# Designing a nanobody against a Rieske domain-containing protein

How does a binder grip a surface that mixes oily side chains, exposed backbone and charges of both signs? Nonpolar groups reward a close fit, but any polar group buried along with them gives up water and needs a new partner. That is the problem posed by this site on a Rieske domain-containing protein from Corynebacterium. All structures and outcomes here are computed, and none has been measured.

Target sequence, possibly one domain of the protein: MTHLVLIAAVDELSPGTIRVFPREDTGLGAPLALVRDLNGEFHAVEDSCPHVGASFGRGVVHPDAVIECPLHHGLWCLRSGDAVRYPARTPAKIRRVEVREGGVWVSAGG

Starting nanobody sequence: EVQLVESGGGLVQAGGFLRLSCELRGSTFSLRNVAWFRQAPGKEREFVAGMSVIPSYNEFVKGRFTISRDNAKSTVYLQMSSLKPEDTAIYFCARGKYKGLSDDPDGYAYWGRGTQVTVSS

The predicted pose of the binder on its target:
């Protein structure tokens, strides 16, 4: 059973930015990348690029909720996790995100 | 080890107010999330309000309760106003397992003993 935890305020991230949260914030087995896309929507992805494990934290946010890994420039869809551009092949691990009353809530581990 | 000590409960009339305090004691000051839960007789503990990066509130208390923190005193407060008989419960403070604020009791590792709040009609 998954529950959500509040880790950020909406105002902490500008559109097009990425913030990495360590495992102790959520209880997940890996750090989490919280992404605010160019339309202002929030997405969460496990902060380990499926290609070779690089952090998304220094990556690039593209239109249509796509994130680029900074190391080898693979692209992943932030909504589905699907790989979009080589060397991305394995889906990224997307985590549930909800915005409630100015707060950003993400799935937590147990 | 973290210890949580609640105070400030009591008997008040409907429409009244109370301020609950939760002092965190331990070997180091923690930035881990602290929340208030309540439990009425025969009911499960329910989230009331919590601190983390921003305060968050259960819908039933929003606008009436205010959570705040005094870092110098390692204390979290719950200011309760416009109290209703339905607010009658034992109020517990708790410190989370994770830095993120959870609304689920299973997200909390340390609990105070609780303080009774009774609101008469």
């Amino acid at each position: 059973m998954t529950h959500l935890v509040l880790i950020a305020a909406v105002d902490e991230l500008s559109p097009g930015t990425i913030r990495v949260f360590p495992r102790e914030d959520t209880g997940l087995g890996a750090p989490l990348a919280l992404v605010r896309d160019l339309n202002g929507e929030f997405h969460a992805v496990e902060d380990s690029c499926p290609h070779v494990g690089a952090s998304f934290g220094r990556g690039v946010v593209h239109p249509d909720a796509v994130i680029e890994c900074p190391l080898h420039h693979g692209l992943w869809c932030l909504r589905s996790g699907d790989a979009v551009r080589y060397p991305a092949r394995t889906p990224a691990k997307i985590r549930r995100v909800e915005v409630r009353e100015g707060g950003v809530w993400v799935s937590a581990g147990g | 080890e973290v210890q949580l000590v609640e105070s400030g409960g009591g008997l008040v009339q409907a429409g009244g107010f109370l301020r609950l305090s939760c002092e965190l004691r331990g070997s180091t000051f923690s930035l881990r999330n602290v929340a208030w839960f309540r439990q009425a007789p025969g009911k499960e503990r329910e989230f009331v309000a919590g601190m983390s990066v921003i305060p968050s509130y259960n819908e039933f208390v929003k606008g009436r309760f205010t959570i705040s923190r005094d870092n110098a005193k390692s204390t979290v407060y719950l200011q309760m106003s416009s109290l209703k008989p339905e607010d009658t419960a034992i109020y517990f403070c708790a410190r989370g397992k994770y830095k993120g604020l959870s609304d689920d009791p299973d997200g909390y590792a340390y609990w105070g003993r609780g303080t009774q709040v009774t609101v008469s009609s």

Numbering is sequential along each chain and follows no antibody scheme. Each round edits the template, meaning the best design so far.

At the start, the binder's CDR3 loop forms backbone hydrogen bonds with target L6, in a strand, and with target E24 and D25, in a helix. Its CDR2 loop rests against target A8, A9 and W105, while framework K62 forms a salt bridge with target E101.

## Round 1: I to V at position 54

Binder I54, in CDR2, rests against target A9. Valine keeps the branched, nonpolar character with one carbon fewer. Does that carbon matter?

Result: The variant is expected to be a weaker binder, and the template stays. No reliable placement on the target emerges, so a loss of reach toward A9 is only a possible cause.

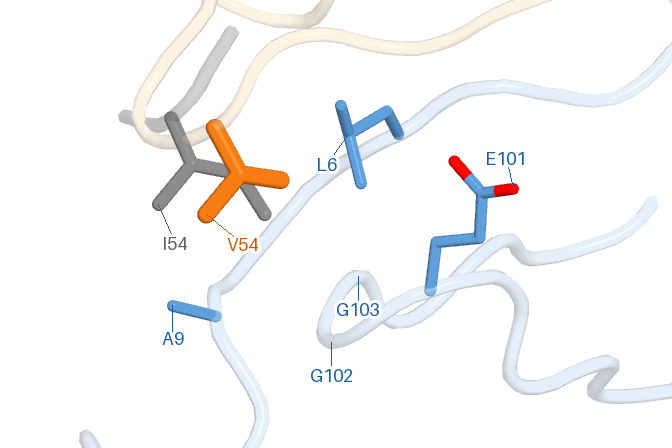
I to V at position 54 near target L6, A9 and G102, with the old side chain gray, the new one orange and target residues blue. In every panel, a dashed line is a polar contact in that particular model; some don't hold up in repeat predictions, and the text doesn't count them.

## Round 2: I to T at position 54

The same isoleucine, still against target A9, becomes threonine, which is valine-sized but carries a hydroxyl. Does a polar group suit this spot?

Result: Weaker binding is expected, so I54 remains. The binding pose is again uncertain. Both replacements are shorter, which suggests that lost size could matter regardless of polarity.

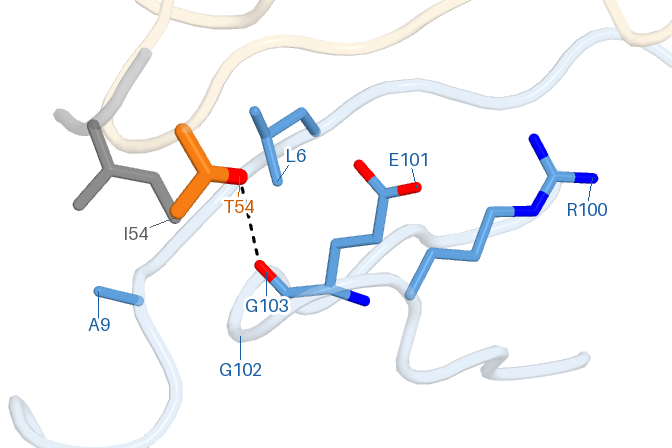
I to T at position 54, with target L6, A9 and E101 among the residues shown.

## Round 3: E to H at position 59

Binder E59, in CDR2, sits near target E101, and both are negative. What follows when mostly neutral histidine takes its place?

Result: Predicted binding is about the same, and the edit is not kept. H59 has no lasting target contact, and binder K62 loses its contact and salt bridge with target E101. Relief from repulsion may be offset by the lost attraction.

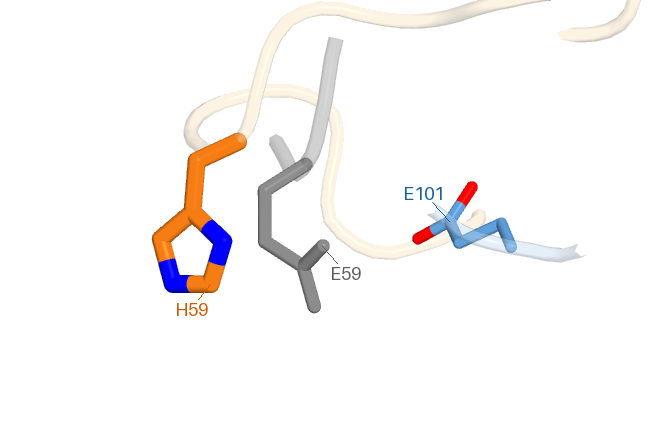
E to H at position 59, beside target E101.

## Round 4: G to R at position 100 and L to F at position 101

In CDR3, binder G100 shares a backbone hydrogen bond with target D25. Binder L101 shares one with target L6 and also lies against it. Can larger side chains add to these contacts?

Result: The pair is expected to make a weaker binder and is dropped. The model cannot settle on a pose. Crowding where the backbones meet is plausible, but neither edit can be singled out.

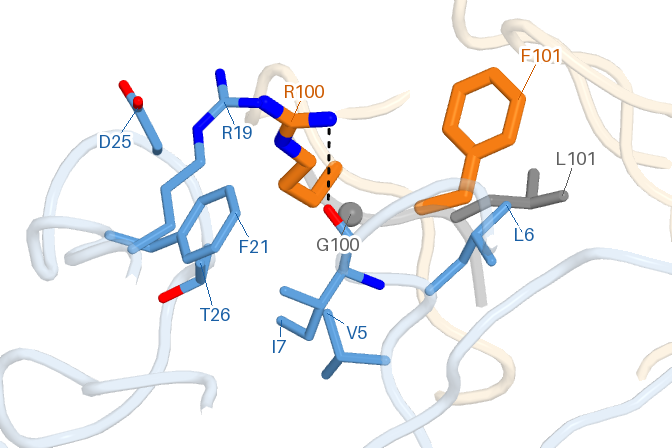
G to R at position 100 and L to F at position 101, near target V5, L6, D25 and T26.

## Round 5: G to A at position 100

Binder G100, with its backbone bond to target D25, now gains just a methyl group. Is there room for it?

Result: This design is expected to be a stronger binder and becomes the template. A100 keeps the D25 bond and adds contact with target T26, while binder D103 gains a hydrogen bond to target H3. The methyl probably fills a small gap, and alanine may also steady the loop because it allows fewer backbone shapes than glycine.

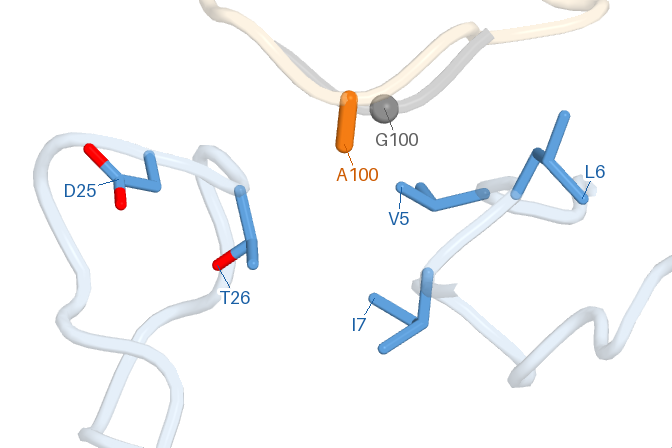
G to A at position 100, with target V5, D25 and T26 nearby.

## Round 6: I to V at position 54

In the template carrying A100, binder I54 rests against target G102. How does valine fare in this setting?

Result: No real change in binding is expected, and isoleucine stays. V54 only grazes target L6, A9 and G103. The edit that hurt in round 1 is now tolerated, perhaps because a better seated CDR3 makes this contact less important.

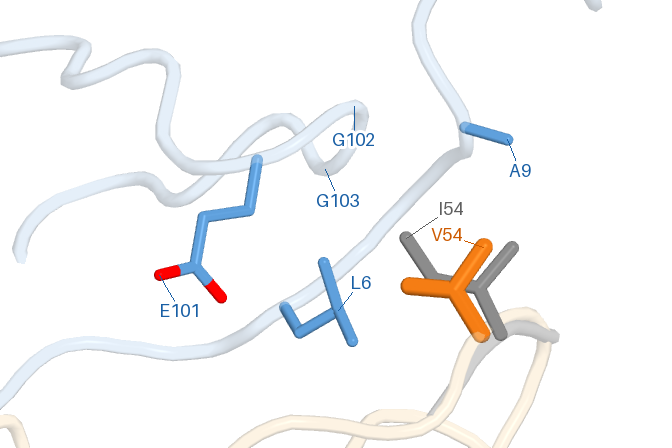
I to V at position 54, shown with target L6, A9, G102 and G103.

## Round 7: A to L at position 100 and D to W at position 103

Binder A100 bonds to the backbone of target D25 and touches T26. Binder D103, also in CDR3, lies against target H3 and L4 and hydrogen-bonds to both. What does more nonpolar surface do here?

Result: A much weaker binder is expected, and both edits are discarded. No dependable pose is found. Leucine may overfill the space by T26, or tryptophan may disrupt the polar contacts of D103, and this round cannot separate the two.

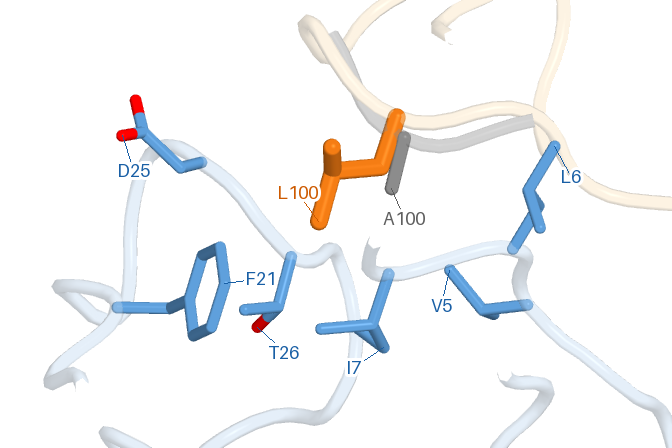
A to L at position 100, near target V5, F21, D25 and T26.

## Round 8: K to S at position 99

Binder K99, in CDR3, meets target D25 through a backbone hydrogen bond, side-chain contact and a salt bridge. Can a short, neutral serine serve instead?

Result: The serine variant is expected to bind more weakly, so K99 stays. S99 hydrogen-bonds to the D25 backbone but lacks the salt bridge and close packing. A long, positive side chain seems better suited to this acidic neighbor.

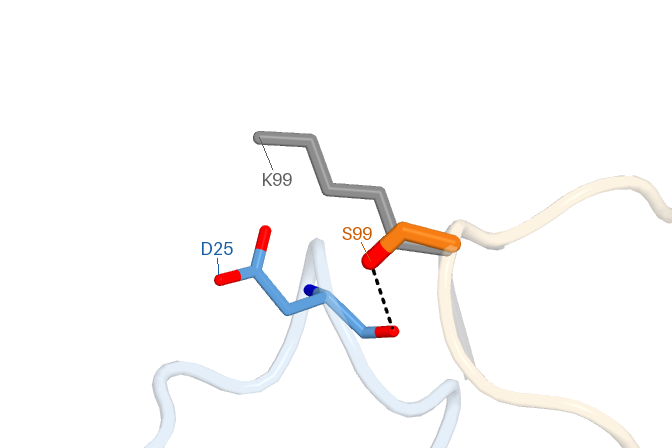
K to S at position 99, beside target D25.

## Round 9: S to Y at position 102

Binder S102, in CDR3, only brushes target L4. Can an aromatic ring make more of this contact?

Result: Predicted binding is far weaker, and serine is retained. The variant has no trustworthy pose. Position 102 lies between residues that bond to the target's strand, so a ring may crowd that arrangement. A light contact need not mean spare room.

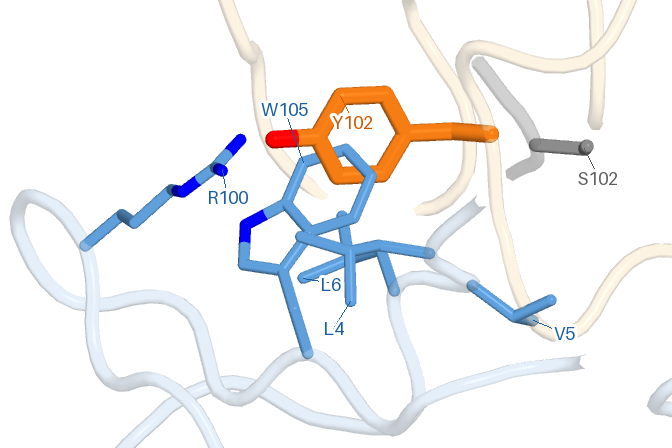
S to Y at position 102, laid onto the earlier design's pose near target L4, V5, L6 and W105.

## Round 10: Y to M at position 98 and D to G at position 103

Binder Y98, in CDR3, lies over target T26 and G27, while binder D103 hydrogen-bonds to target H3 and L4. What happens when a flexible chain replaces the ring and glycine replaces the acid?

Result: This is expected to be a much weaker binder, and the template is unchanged. Its placement is unresolved. Altering supports on both sides of the loop's central contacts may loosen it, though each edit's share is unknown.

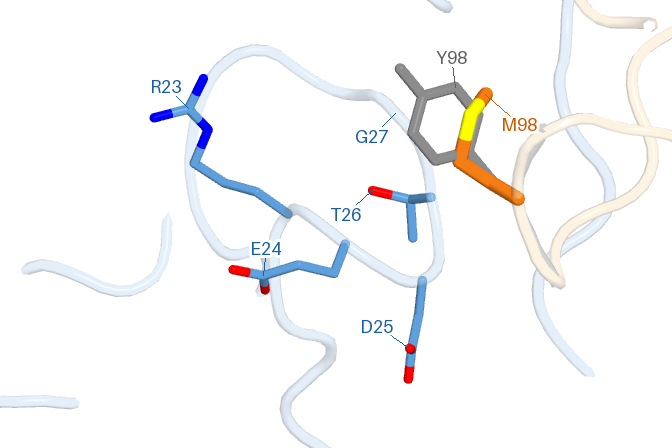
Y to M at position 98, near target R23 through G27.

## Round 11: D to E at position 103

Binder D103 still holds target H3 and L4. Glutamate keeps its charge and extends it by one carbon. Does the length make a difference?

Result: A stronger binder is expected, and E103 joins the template. It trades the H3 and L4 contacts for contact with target W105, while binder A100 gains contact with target V5. The longer chain may lie better against the tryptophan ring and let the loop sit closer.

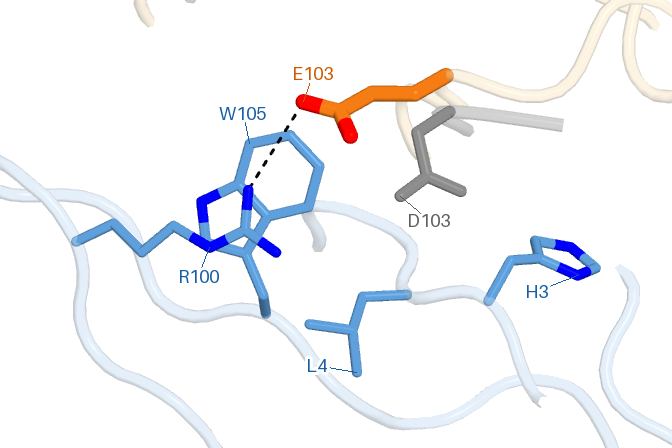
D to E at position 103, among target H3, L4, R100 and W105.

## Round 12: Y to S at position 98

Binder Y98 covers target T26 and G27. Serine offers a hydroxyl without the ring. Is that enough?

Result: The design is expected to be a weaker binder, so tyrosine stays. S98 touches T26 and hydrogen-bonds to its backbone, but no longer reaches G27. The ring's broad surface appears to be worth more than the new bond.

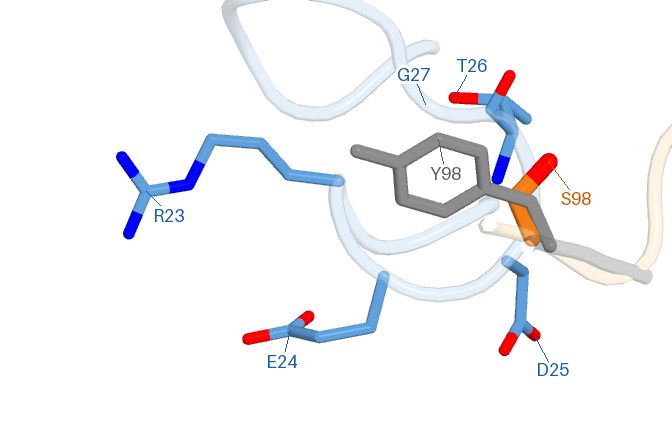
Y to S at position 98, with target T26, G27 and their neighbors.

## Round 13: K to R at position 99 and D to E at position 104

Binder K99 has its backbone bond, packing and salt bridge with target D25. Binder D104, in CDR3, touches target H3. Both edits preserve charge and add reach. How does the interface respond?

Result: Together they are expected to give a stronger binder, and both are carried forward. R99 keeps the backbone bond and packing with D25 and gains a hydrogen bond to the backbone of target I7, although it loses the salt bridge and approaches the positive target R19. E104 still touches H3. Arginine's link between helix and strand is a plausible explanation, but neither edit is tested alone.

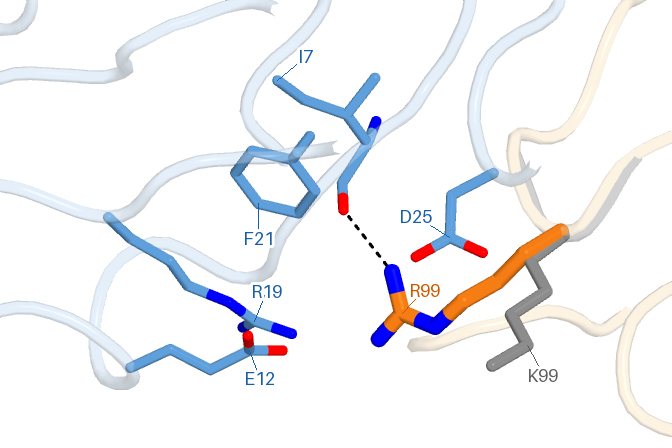
K to R at position 99, with target I7, R19 and D25 among the residues drawn.

## Round 14: E to V at position 103 and E to S at position 104

In this template, binder E103 forms a salt bridge with target R100 and lies against W105, while binder E104 touches target H3. Can smaller, neutral residues do the same work?

Result: Binding is expected to be far weaker, and both glutamates stay. V103 still touches W105 and S104 still touches H3, but the salt bridge is gone. Binder L101 also loses contact with W105, and binder E59 is no longer near target E101. Lost charge pairing and a shifted fit probably contribute, though the two edits cannot be separated.

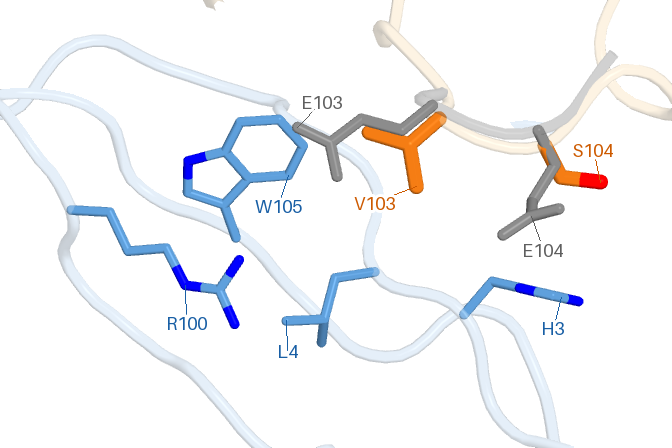
E to V at position 103 and E to S at position 104, near target H3, L4, R100 and W105.

## Round 15: G to A at position 107

Binder G107, in CDR3, makes no lasting contact with the target. Does adding a methyl matter here?

Result: The alanine variant is expected to be a weaker binder and is set aside. A107 has no stable target contact either, yet binder L101 loses its contact with target W105. Glycine may permit a loop shape that positions L101.

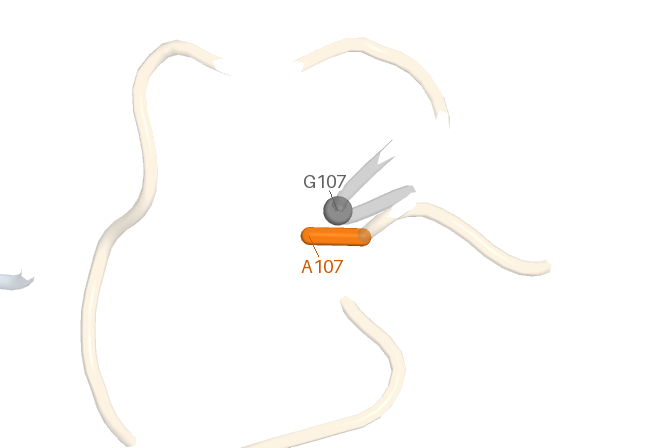
G to A at position 107, with no target residue close enough to be drawn.

## Round 16: S to A at position 52

Binder S52, in CDR2, makes only faint contact with target L6. What does removing its hydroxyl do?

Result: Expected binding is essentially unchanged, and the template stands. A52 has no persistent target contact, while binder I54 gains one with L6. The hydroxyl seems to contribute little.

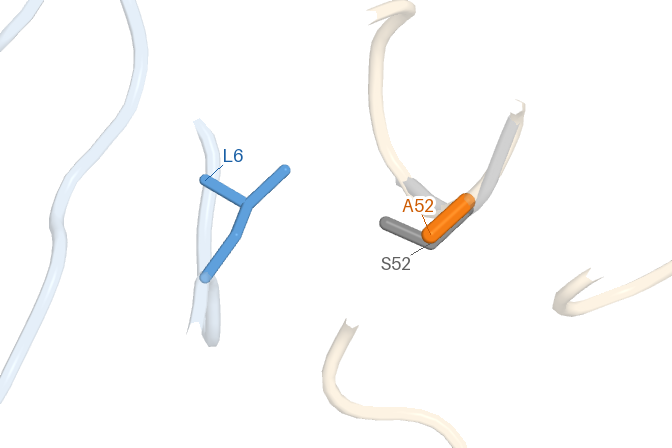
S to A at position 52, near target L6.

## The final design

The best design is the one from round 13, which is expected to be a far stronger binder than the start and has a confidently predicted interface. It carries K to R at position 99, G to A at position 100, and D to E at positions 103 and 104.

Final sequence: EVQLVESGGGLVQAGGFLRLSCELRGSTFSLRNVAWFRQAPGKEREFVAGMSVIPSYNEFVKGRFTISRDNAKSTVYLQMSSLKPEDTAIYFCARGKYRALSEEPDGYAYWGRGTQVTVSS

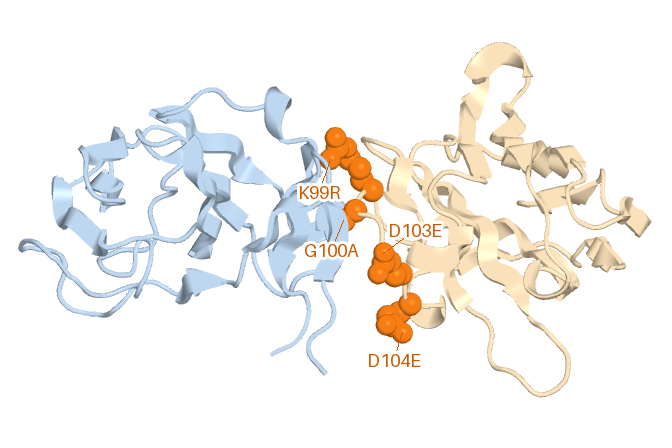
The whole final complex, with the target pale blue, the binder pale orange and the side chains that differ from the start as orange spheres.

## What this target wants from a binder

The predictions favor a CDR3 whose backbone bonds to target D25 and L6, with closely fitted side chains around those bonds. On the binder, that means an aromatic ring at 98 over target T26 and G27, a long, basic residue at 99, a small alanine at 100 against target V5 and T26, and leucine at 101 against target L6 and W105. Glutamate at 103 suits both the charge of target R100 and the ring of W105. Glutamate at 104 meets target H3, though its own contribution is unresolved.

Support comes from binder V53 against target L6 and A8, binder S56 against target W105, and binder K62 paired with target E101. Once A100 is present, the small trims tried at 52 and 54 make little predicted difference.

The predictions disfavor serine at 98 or 99, tyrosine at 102 and alanine in place of the glycine at 107. Large residues at 100 and loss of the acid at 103 also look risky, although both are seen only alongside other edits.